# Designing a minibinder for Mini-ribonuclease 3

The surface this binder covers on Mini-ribonuclease 3, from Clostridia, is mostly helical, with hydrophobic side chains lying among charged ones. The binder has 85 residues, and each trial changes the working design, meaning the best so far. All structures and shifts in binding described here are predictions, not measurements.

Target sequence: MERFPEKYGYSLASLSESKVRELPALNLAYIGDTVYDLYIRSFLVKNNMGTVERLHRLASGAVNARAQSKAAQILSPLFTERESEIFRNGKNAKSIPPKNMSREDYSRATGLEAVIGYLYLTGDADRAAELFRIIIDHFFGGD

Starting binder: DRERKRKRMKELLKEFRKEAEKLLELLDEKSREEGKKWVKRFEDHYSDVINNDDDDFDFDPKILKIQMRALLEMLEKKVKKAKQQ

This is the structural model for those sequences.
Amino acid sequence: MERFPEKYGYSLASLSESKVRELPALNLAYIGDTVYDLYIRSFLVKNNMGTVERLHRLASGAVNARAQSKAAQILSPLFTERESEIFRNGKNAKSIPPKNMSREDYSRATGLEAVIGYLYLTGDADRAAELFRIIIDHFFGGD
Amino acid sequence: DRERKRKRMKELLKEFRKEAEKLLELLDEKSREEGKKWVKRFEDHYSDVINNDDDDFDFDPKILKIQMRALLEMLEKKVKKAKQQ
């Protein structure tokens, strides 16, 4: 019988709401960046959207900061009160955007990533799936 | 063109309000209060956009429809959960 470490940081067990509230907004965005990417790439693979070369192209178009900024604009009016608070904290977190990127785009992307990171760390997979369905519909749904 | 977009947006929001109110009435009191907050934040967002004569007004009816559908679906899920109890 294999045993998983119970106190290691590599455990994927969720954190309590109070523990996650202690994390800086940029730390939430840090993990949220990866979670966002994972959801997009998972969707593309599960739906057999093409060769790995095409999957990379499609993913790049949906995970860059400008794309995340548009996703944030679509999602922010749909956030719960708690999610709106986290989004604002991520947008207002002090960081320096890349030189050729709009401060507004970067801030929105960071805010969205903070919300995604929060949902991941608290284990709210159902809510994350709701938000990602909307994101995916925007980038890959219809037309 | 701007005036037609503003008029169309107002019409869509009125339709959304009617549908949202029907779903809210089917919820228990706690869920109704939460749903009302969602609807209010959504409407306030667009009220600010409509009433702001800023040249940055960038309204896309497709995006509004996506958001309306998503919020109504969230309310519908709450109604289904309430009926199962």
């Amino acid at each position: 019988m294999e045993r998983f470490p119970e106190k290691y940081g590599y455990s994927l067990a969720s954190l309590s709401e109070s523990k996650v509230r202690e994390l800086p907004a940029l730390n939430l965005a840090y993990i949220g960046d990866t979670v966002y990417d994972l959801y997009i790439r998972s969707f593309l693979v599960k739906n057999n959207m093409g060769t790995v070369e095409r999957l990379h192209r499609l993913a790049s178009g949906a995970v860059n900061a400008r794309a995340q900024s548009k996703a944030a604009q679509i999602l922010s009016p749909l956030f719960t009160e708690r999610e709106s608070e986290i989004f604002r904290n991520g947008k207002n977190a002090k960081s320096i955007p890349p030189k050729n990127m709009s401060r507004e785009d970067y801030s929105r992307a960071t805010g969205l990533e903070a919300v995604i990171g929060y949902l991941y760390l608290t284990g709210d997979a159902d809510r994350a799936a709701e938000l990602f369905r909307i994101i995916i519909d925007h980038f890959f749904g219809g037309d | 063109d701007r005036e037609r977009k503003r008029k169309r947006m107002k019409e869509l929001l009125k339709e959304f309000r009617k549908e949202a109110e029907k779903l809210l009435e089917l919820l228990d009191e706690k869920s109704r209060e939460e749903g009302k907050k969602w609807v209010k934040r959504f409407e306030d967002h667009y009220s600010d956009v409509i009433n702001n004569d800023d040249d940055d007004f960038d309204f896309d009816p497709k995006i509004l429809k996506i958001q309306m559908r998503a919020l109504l679906e969230m309310l519908e899920k709450k109604v289904k959960k309430a009926k199962q109890q």

## Trial 1

Binder Met74, in helix 3, grazes target Arg127, Glu130 and Ile134. What is the predicted effect of M74K on binding?

Result: Predicted binding suffers, and the change is dropped. The variant cannot be placed reliably. A positive charge may be unwelcome beside Arg127 and hydrophobic Ile134, even with Glu130 nearby.

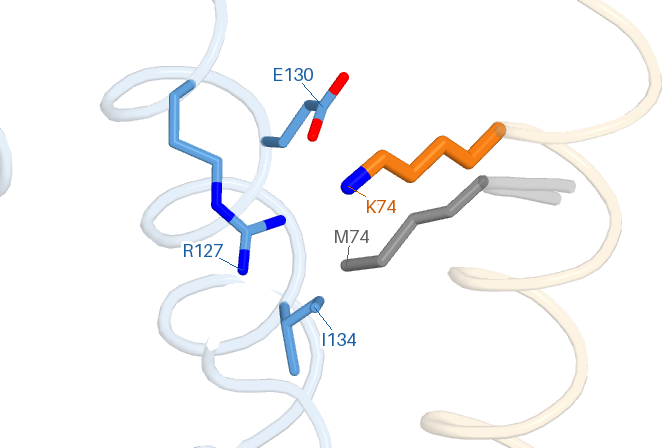
M74K near target Arg127, Glu130 and Ile134, with the old side chain gray, the new one orange and target residues blue. In every panel, a dashed line is a polar contact in that particular model; the text goes by what most predictions agree on, which may be fewer bonds.

## Trial 2

Binder Arg41, in helix 2, hydrogen-bonds to the backbone of target Phe79 and rests against Thr80 and Glu81. Binder Leu71, in helix 3, lies on target Leu78. With R41F and L71A, is modelled binding tighter or looser?

Result: Far looser in the model, so neither is kept. No dependable pose emerges. Phenylalanine cannot make arginine's hydrogen bond and alanine offers little hydrophobic surface, so either could be responsible.

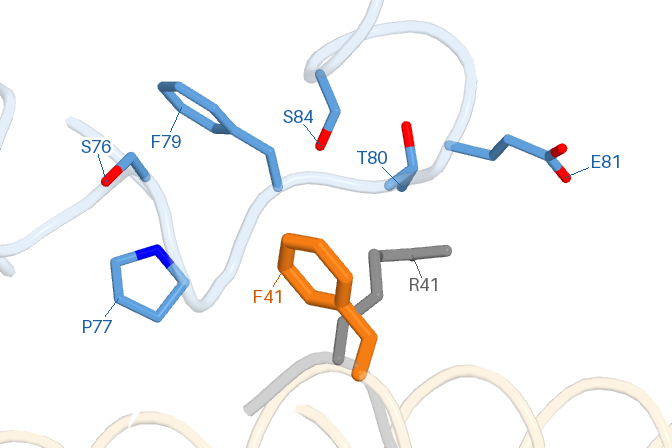
R41F, laid onto the earlier pose, with target Phe79, Thr80 and Glu81.

## Trial 3

Binder Asp58, in a loop, has no lasting contact with the target. Would D58M give a better predicted binder?

Result: Yes, a better one by prediction, and D58M enters the working design. Met58 settles against target Gln73 and Ile74, while neighbouring Phe57 gains both of those and Lys70. Helix 2 gives up contacts with target Pro77, Thr80 and Glu81. Replacing a charge with a hydrophobic chain probably lets the loop lie against the target.

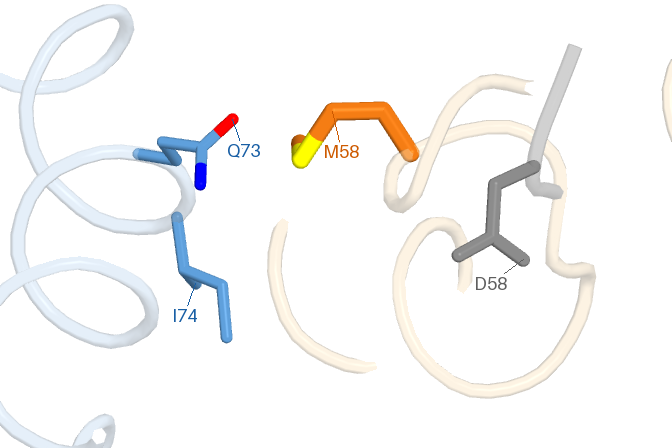
D58M with target Gln73 and Ile74, the old binder laid onto the new pose.

## Trial 4

Binder Arg41 now only brushes target Phe79. Is the target expected to be bound less tightly after R41K?

Result: No, about equally tightly in the prediction, and the working design stands. Lys41 makes no persistent contact. The arginine probably had little left to contribute.

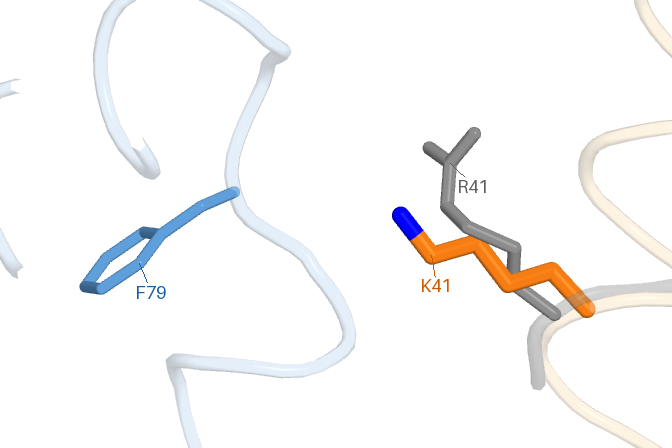
R41K beside target Phe79.

## Trial 5

Binder His45, in helix 2, rests on target Pro77, while Met68, in helix 3, has no regular contact. Do H45Y and M68I enhance predicted binding?

Result: Yes, predicted binding is enhanced, and both are carried forward. Tyr45 stays on Pro77, and Ile68 remains out of contact. Binder Phe42 gains contact with target Leu78, and binder Met74 with Glu130. A larger aromatic ring may suit the proline, but neither change is tested alone.

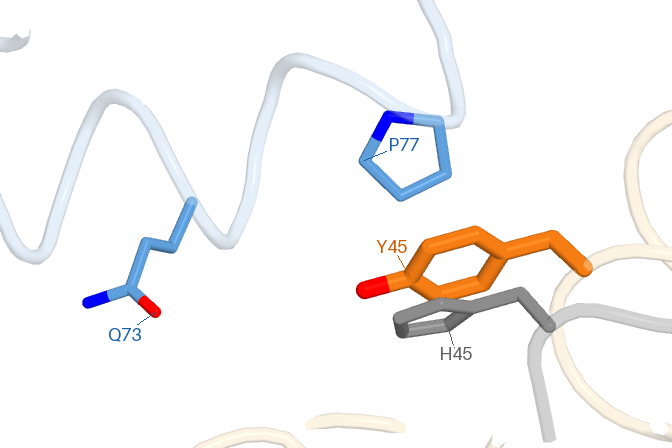
H45Y with target Gln73 and Pro77.

## Trial 6

Binder Tyr45 sits on target Pro77, and binder Glu73, in helix 3, forms a salt bridge with target Arg133. How do Y45R and E73D affect computed binding?

Result: Computed binding suffers badly, and both are discarded. Arg45 still meets Pro77, but the shorter Asp73 loses the bridge. Binder Ile66 leaves target His138, and binder Met74 leaves Glu130. The missing ring, the missing bridge or both could matter.

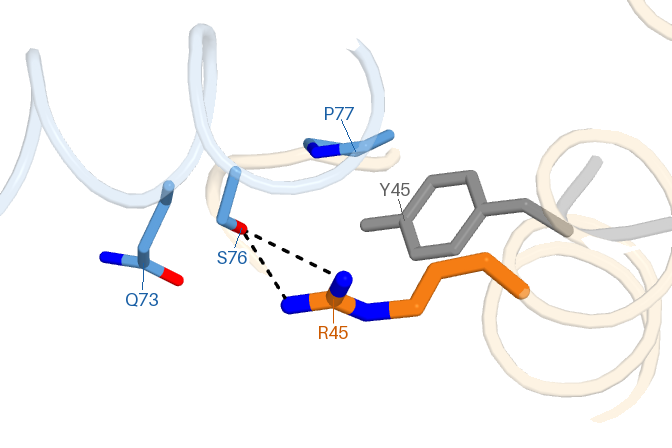
Y45R with target Gln73, Ser76 and Pro77.

## Trial 7

In helix 2, binder Phe42 presses on target Leu78 and binder Tyr45 on Pro77. With F42V and Y45F, is the predicted hold tighter or looser?

Result: The predicted hold is much looser, so the working design stays. Phe45 keeps its contact, but Val42 falls short. Binder Met58 and Ile63 lose target Ile74, and binder Ile66 loses Asp137. Lost bulk at position 42 is a plausible cause, though the missing tyrosine hydroxyl cannot be excluded.

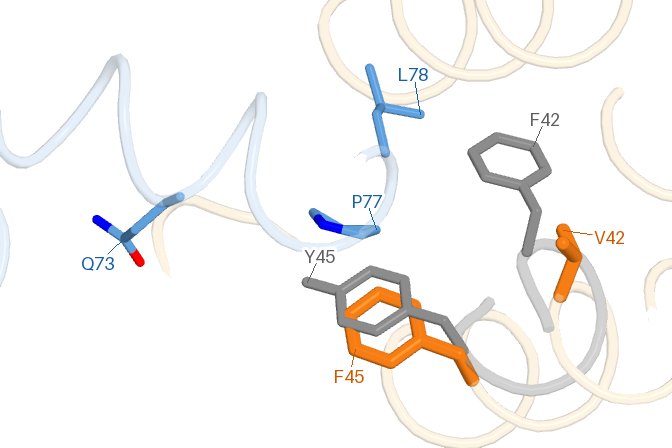
F42V and Y45F with target Gln73, Pro77 and Leu78.

## Trial 8

Binder Ile66, in helix 3, nestles against target Ile134, Asp137 and His138. Would I66V be expected to make a better binder?

Result: No, a worse predicted binder, and it is not adopted. Val66 only skims Ile134 and Asp137 and misses His138. Binder Phe42 gains target Pro77, while binder Met74 loses Glu130. Isoleucine's extra carbon apparently helps fill this site.

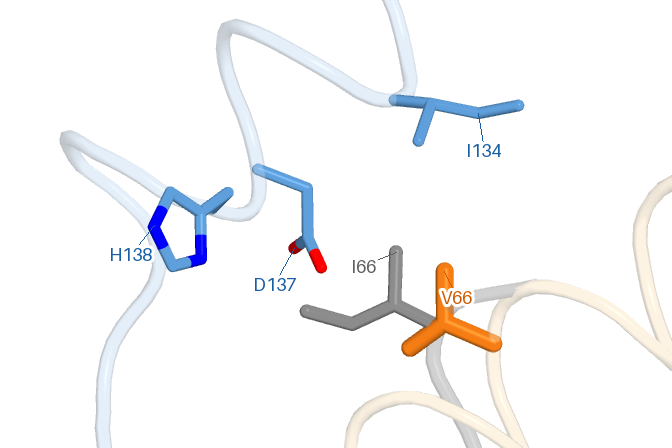
I66V with target Ile134, Asp137 and His138.

## Trial 9

Binder Leu71 lies on target Leu78, and binder Lys77, also in helix 3, forms a salt bridge with target Glu130. Is modelled binding less tight after L71Y and K77R?

Result: Yes, it is modelled as less tight, and neither is retained. Tyr71 hardly meets Leu78, although binder Trp38 gains contact there. Arg77 keeps the bridge and leans on Glu130, but approaches positively charged target Arg133. An ill-fitting ring or charge repulsion could explain the loss.

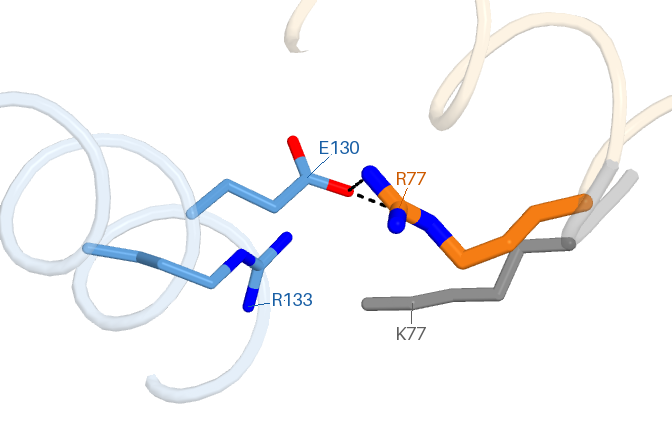
K77R with target Glu130 and Arg133.

## Trial 10

In the loop, binder Phe57 touches target Lys70, Gln73, Ile74 and His138, and binder Met58 touches Gln73 and Ile74. Is computed binding enhanced by F57K and M58H?

Result: No, computed binding is greatly diminished, and both are rejected. Lys57 merely grazes Gln73, which His58 touches and hydrogen-bonds to. Neither reaches target Ile74, and binder Ile66 loses Asp137. The new hydrogen bond seems a poor exchange for hydrophobic packing.

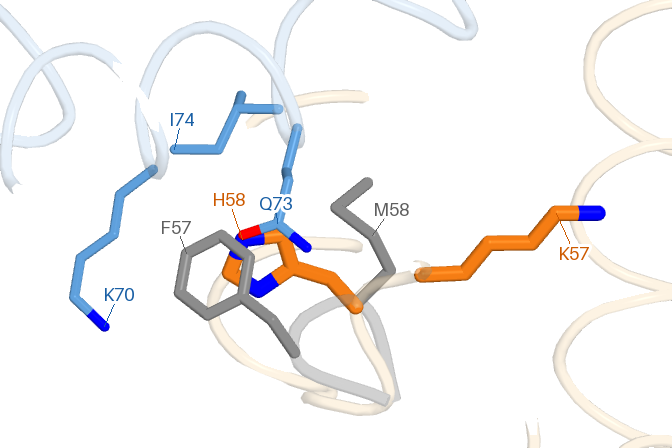
F57K and M58H with target Lys70, Gln73 and Ile74, the old binder laid onto the new pose.

## Trial 11

Binder Lys65, in helix 3, has no stable contact, while Ile66 meets target Ile134, Asp137 and His138. What are K65R and I66V predicted to do to binding?

Result: Binding is predicted to suffer, and the pair is dropped. Arg65 finds no partner, and Val66 just brushes Asp137. Binder Asp55 gains a hydrogen bond to target Gln73, but binder Met74 loses Glu130. I66V alone was unfavourable, so it probably explains this outcome too.

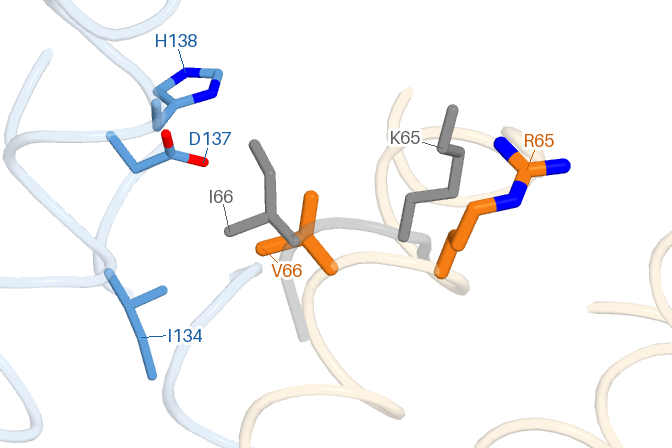
K65R and I66V with target Ile134, Asp137 and His138.

## Trial 12

Binder Trp38, in helix 2, lightly touches target Leu78, Phe79 and Arg127, and binder Glu73 pairs with target Arg133. Do W38T and E73G make expected binding tighter or looser?

Result: Neither; expected binding is about the same, and the working design is unchanged. Both new residues lack lasting contacts. The bridge thus seems dispensable here, suggesting that its loss alone does not explain trial 6.

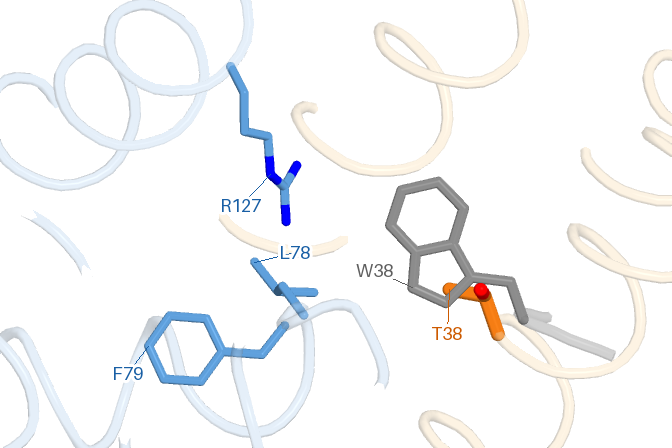
W38T with target Leu78, Phe79 and Arg127.

## Trial 13

In helix 3, binder Lys62 forms a salt bridge with target Asp143. Binder Gln67 hydrogen-bonds to the backbone of target Ile74 and lies against Ile74 and Leu78. Would K62Q and Q67H give a better predicted binder?

Result: No, a far worse one by prediction, and neither is kept. Gln62 loses the bridge, while His67 preserves glutamine's contacts. Binder Ile63 leaves target Ile74, and binder Ile66 leaves Asp137 and His138. The ring may displace the helix, or the bridge may have steadied it.

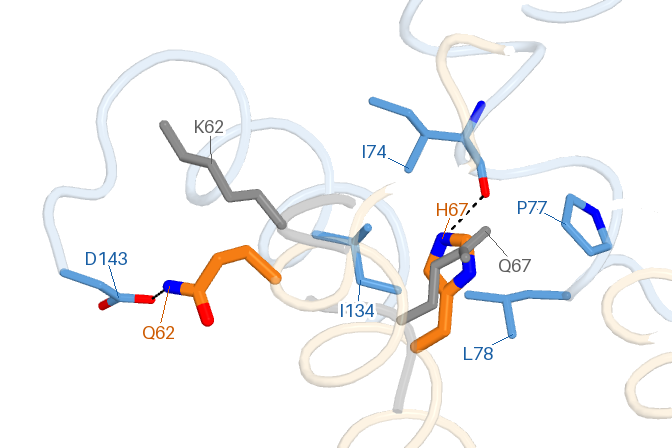
K62Q and Q67H with target Ile74, Pro77, Leu78, Ile134 and Asp143.

## Trial 14

Binder Ala70, in helix 3, rests on target Ile134. Will the target be bound less tightly in the model after A70G?

Result: No, about as tightly in the model, and alanine stays. Gly70 retains only a faint contact with Ile134, so the methyl group probably adds little.

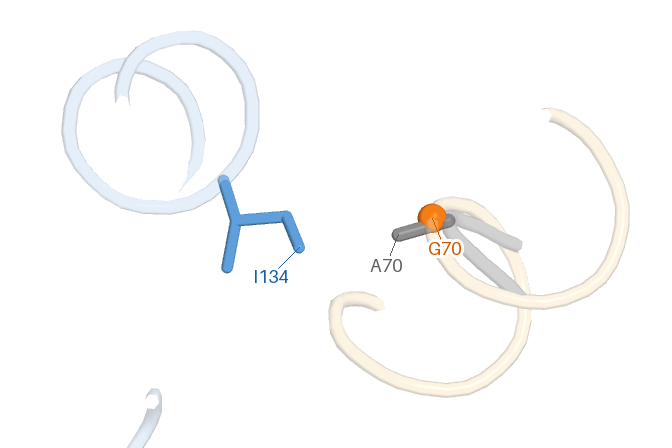
A70G beside target Ile134.

## Trial 15

Binder Gln67 lies against target Ile74 and Leu78, hydrogen-bonding to the former's backbone. Does Q67K enhance predicted binding?

Result: No, predicted binding is sharply diminished, and glutamine remains. The variant has no trustworthy pose. A neutral amide can likely satisfy the backbone in this hydrophobic setting without the cost of burying a charge.

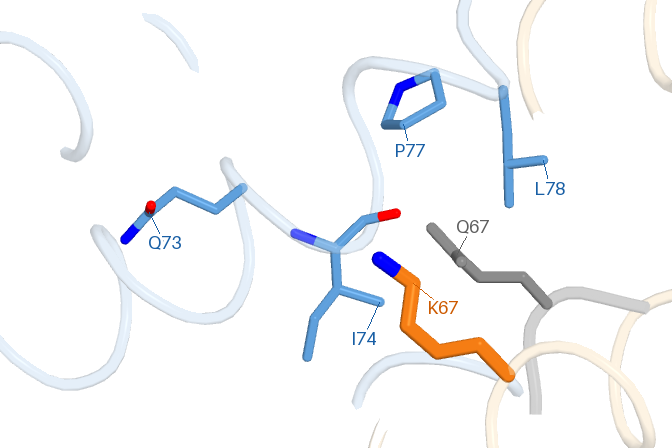
Q67K with target Gln73, Ile74, Pro77 and Leu78.

## Trial 16

Binder Arg41 skims target Phe79, and binder Met74 leans on target Glu130. What is the computed effect of R41K and M74I?

Result: Computed binding improves, and both join the working design. Lys41 lightly touches Phe79 and Ser84, and the new isoleucine stays against Glu130. R41K was neutral in an earlier design, which hints at M74I without isolating it. The contacts hardly change and do not explain the gain.

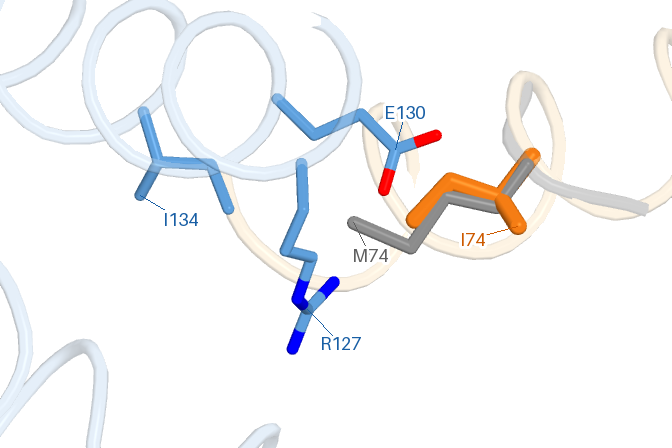
M74I with target Arg127, Glu130 and Ile134.

## Trial 17

Binder Leu71 sits against target Leu78. Is the L71M variant predicted to bind more tightly or more loosely?

Result: It is predicted to bind more tightly, and L71M is carried forward. Met71 keeps the contact, and binder Trp38 gains a hydrogen bond to the Leu78 backbone. Binder Phe42 picks up target Pro77, and binder Lys77 bridges to Glu130 again. Flexible methionine may fill the space while letting its neighbours settle.

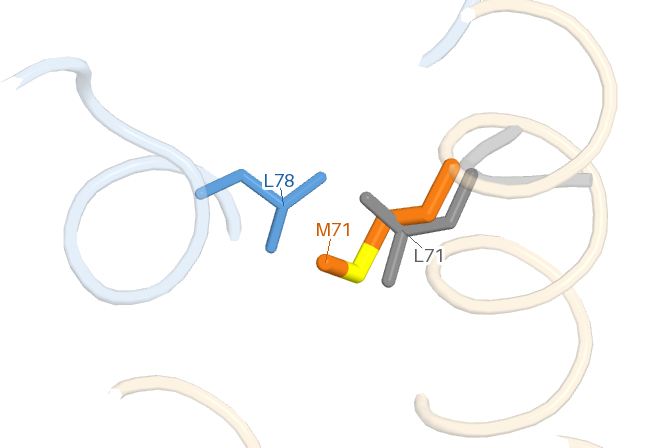
L71M beside target Leu78.

## Trial 18

Binder Trp38 touches target Leu78 and hydrogen-bonds to its backbone. Binder Phe57 lies against target Lys70, Gln73, Ile74 and His138. Would W38R and F57E be expected to give a better binder?

Result: No, a much worse predicted binder, and both are dropped. Arg38 keeps the hydrogen bond but loses the packing and nears the like charge of target Arg127. Glu57 trades its packing for a salt bridge with target Lys70, and binder Phe42 loses Pro77. Lost aromatic surface and repulsion probably outweigh the bridge, though the changes cannot be separated.

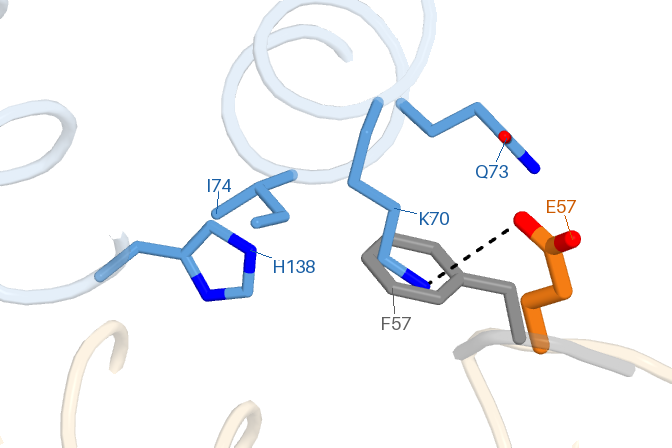
F57E with target Lys70, Gln73, Ile74 and His138.

## The final design

The best design comes from trial 17 and carries R41K, H45Y, D58M, M68I, L71M and M74I. It is predicted to bind far better than the start, with a confidently modelled interface.

Final binder: DRERKRKRMKELLKEFRKEAEKLLELLDEKSREEGKKWVKKFEDYYSDVINNDDDDFMFDPKILKIQIRAMLEILEKKVKKAKQQ

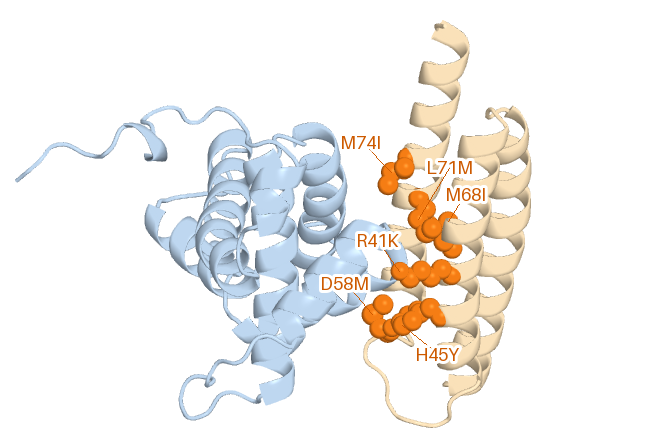
The final complex, target pale blue and binder pale orange, with side chains that differ from the start as orange spheres.

## What this target wants

The predictions favor hydrophobic cover over target Ile74, Pro77 and Leu78. The binder supplies it through Phe57 and Met58 in the loop, aromatic Phe42 and Tyr45 in helix 2, and Ile63 and flexible Met71 in helix 3. Among them, neutral Gln67 hydrogen-bonds to the target backbone. Binder Ile66 fills the site at target Ile134, Asp137 and His138, while binder Ile74 and Lys77 meet target Glu130.

The predictions disfavor lysine at binder positions 67 and 74, and valine at 66. Variants that make the 57–58 loop polar, shrink 42, put arginine at 45, or put alanine or tyrosine at 71 also fare worse, though each carries more than one change. Binder positions 38, 41, 70 and 73 tolerate some substitutions. Overall, the predictions favor preserving hydrophobic packing over trading it for a hydrogen bond or salt bridge.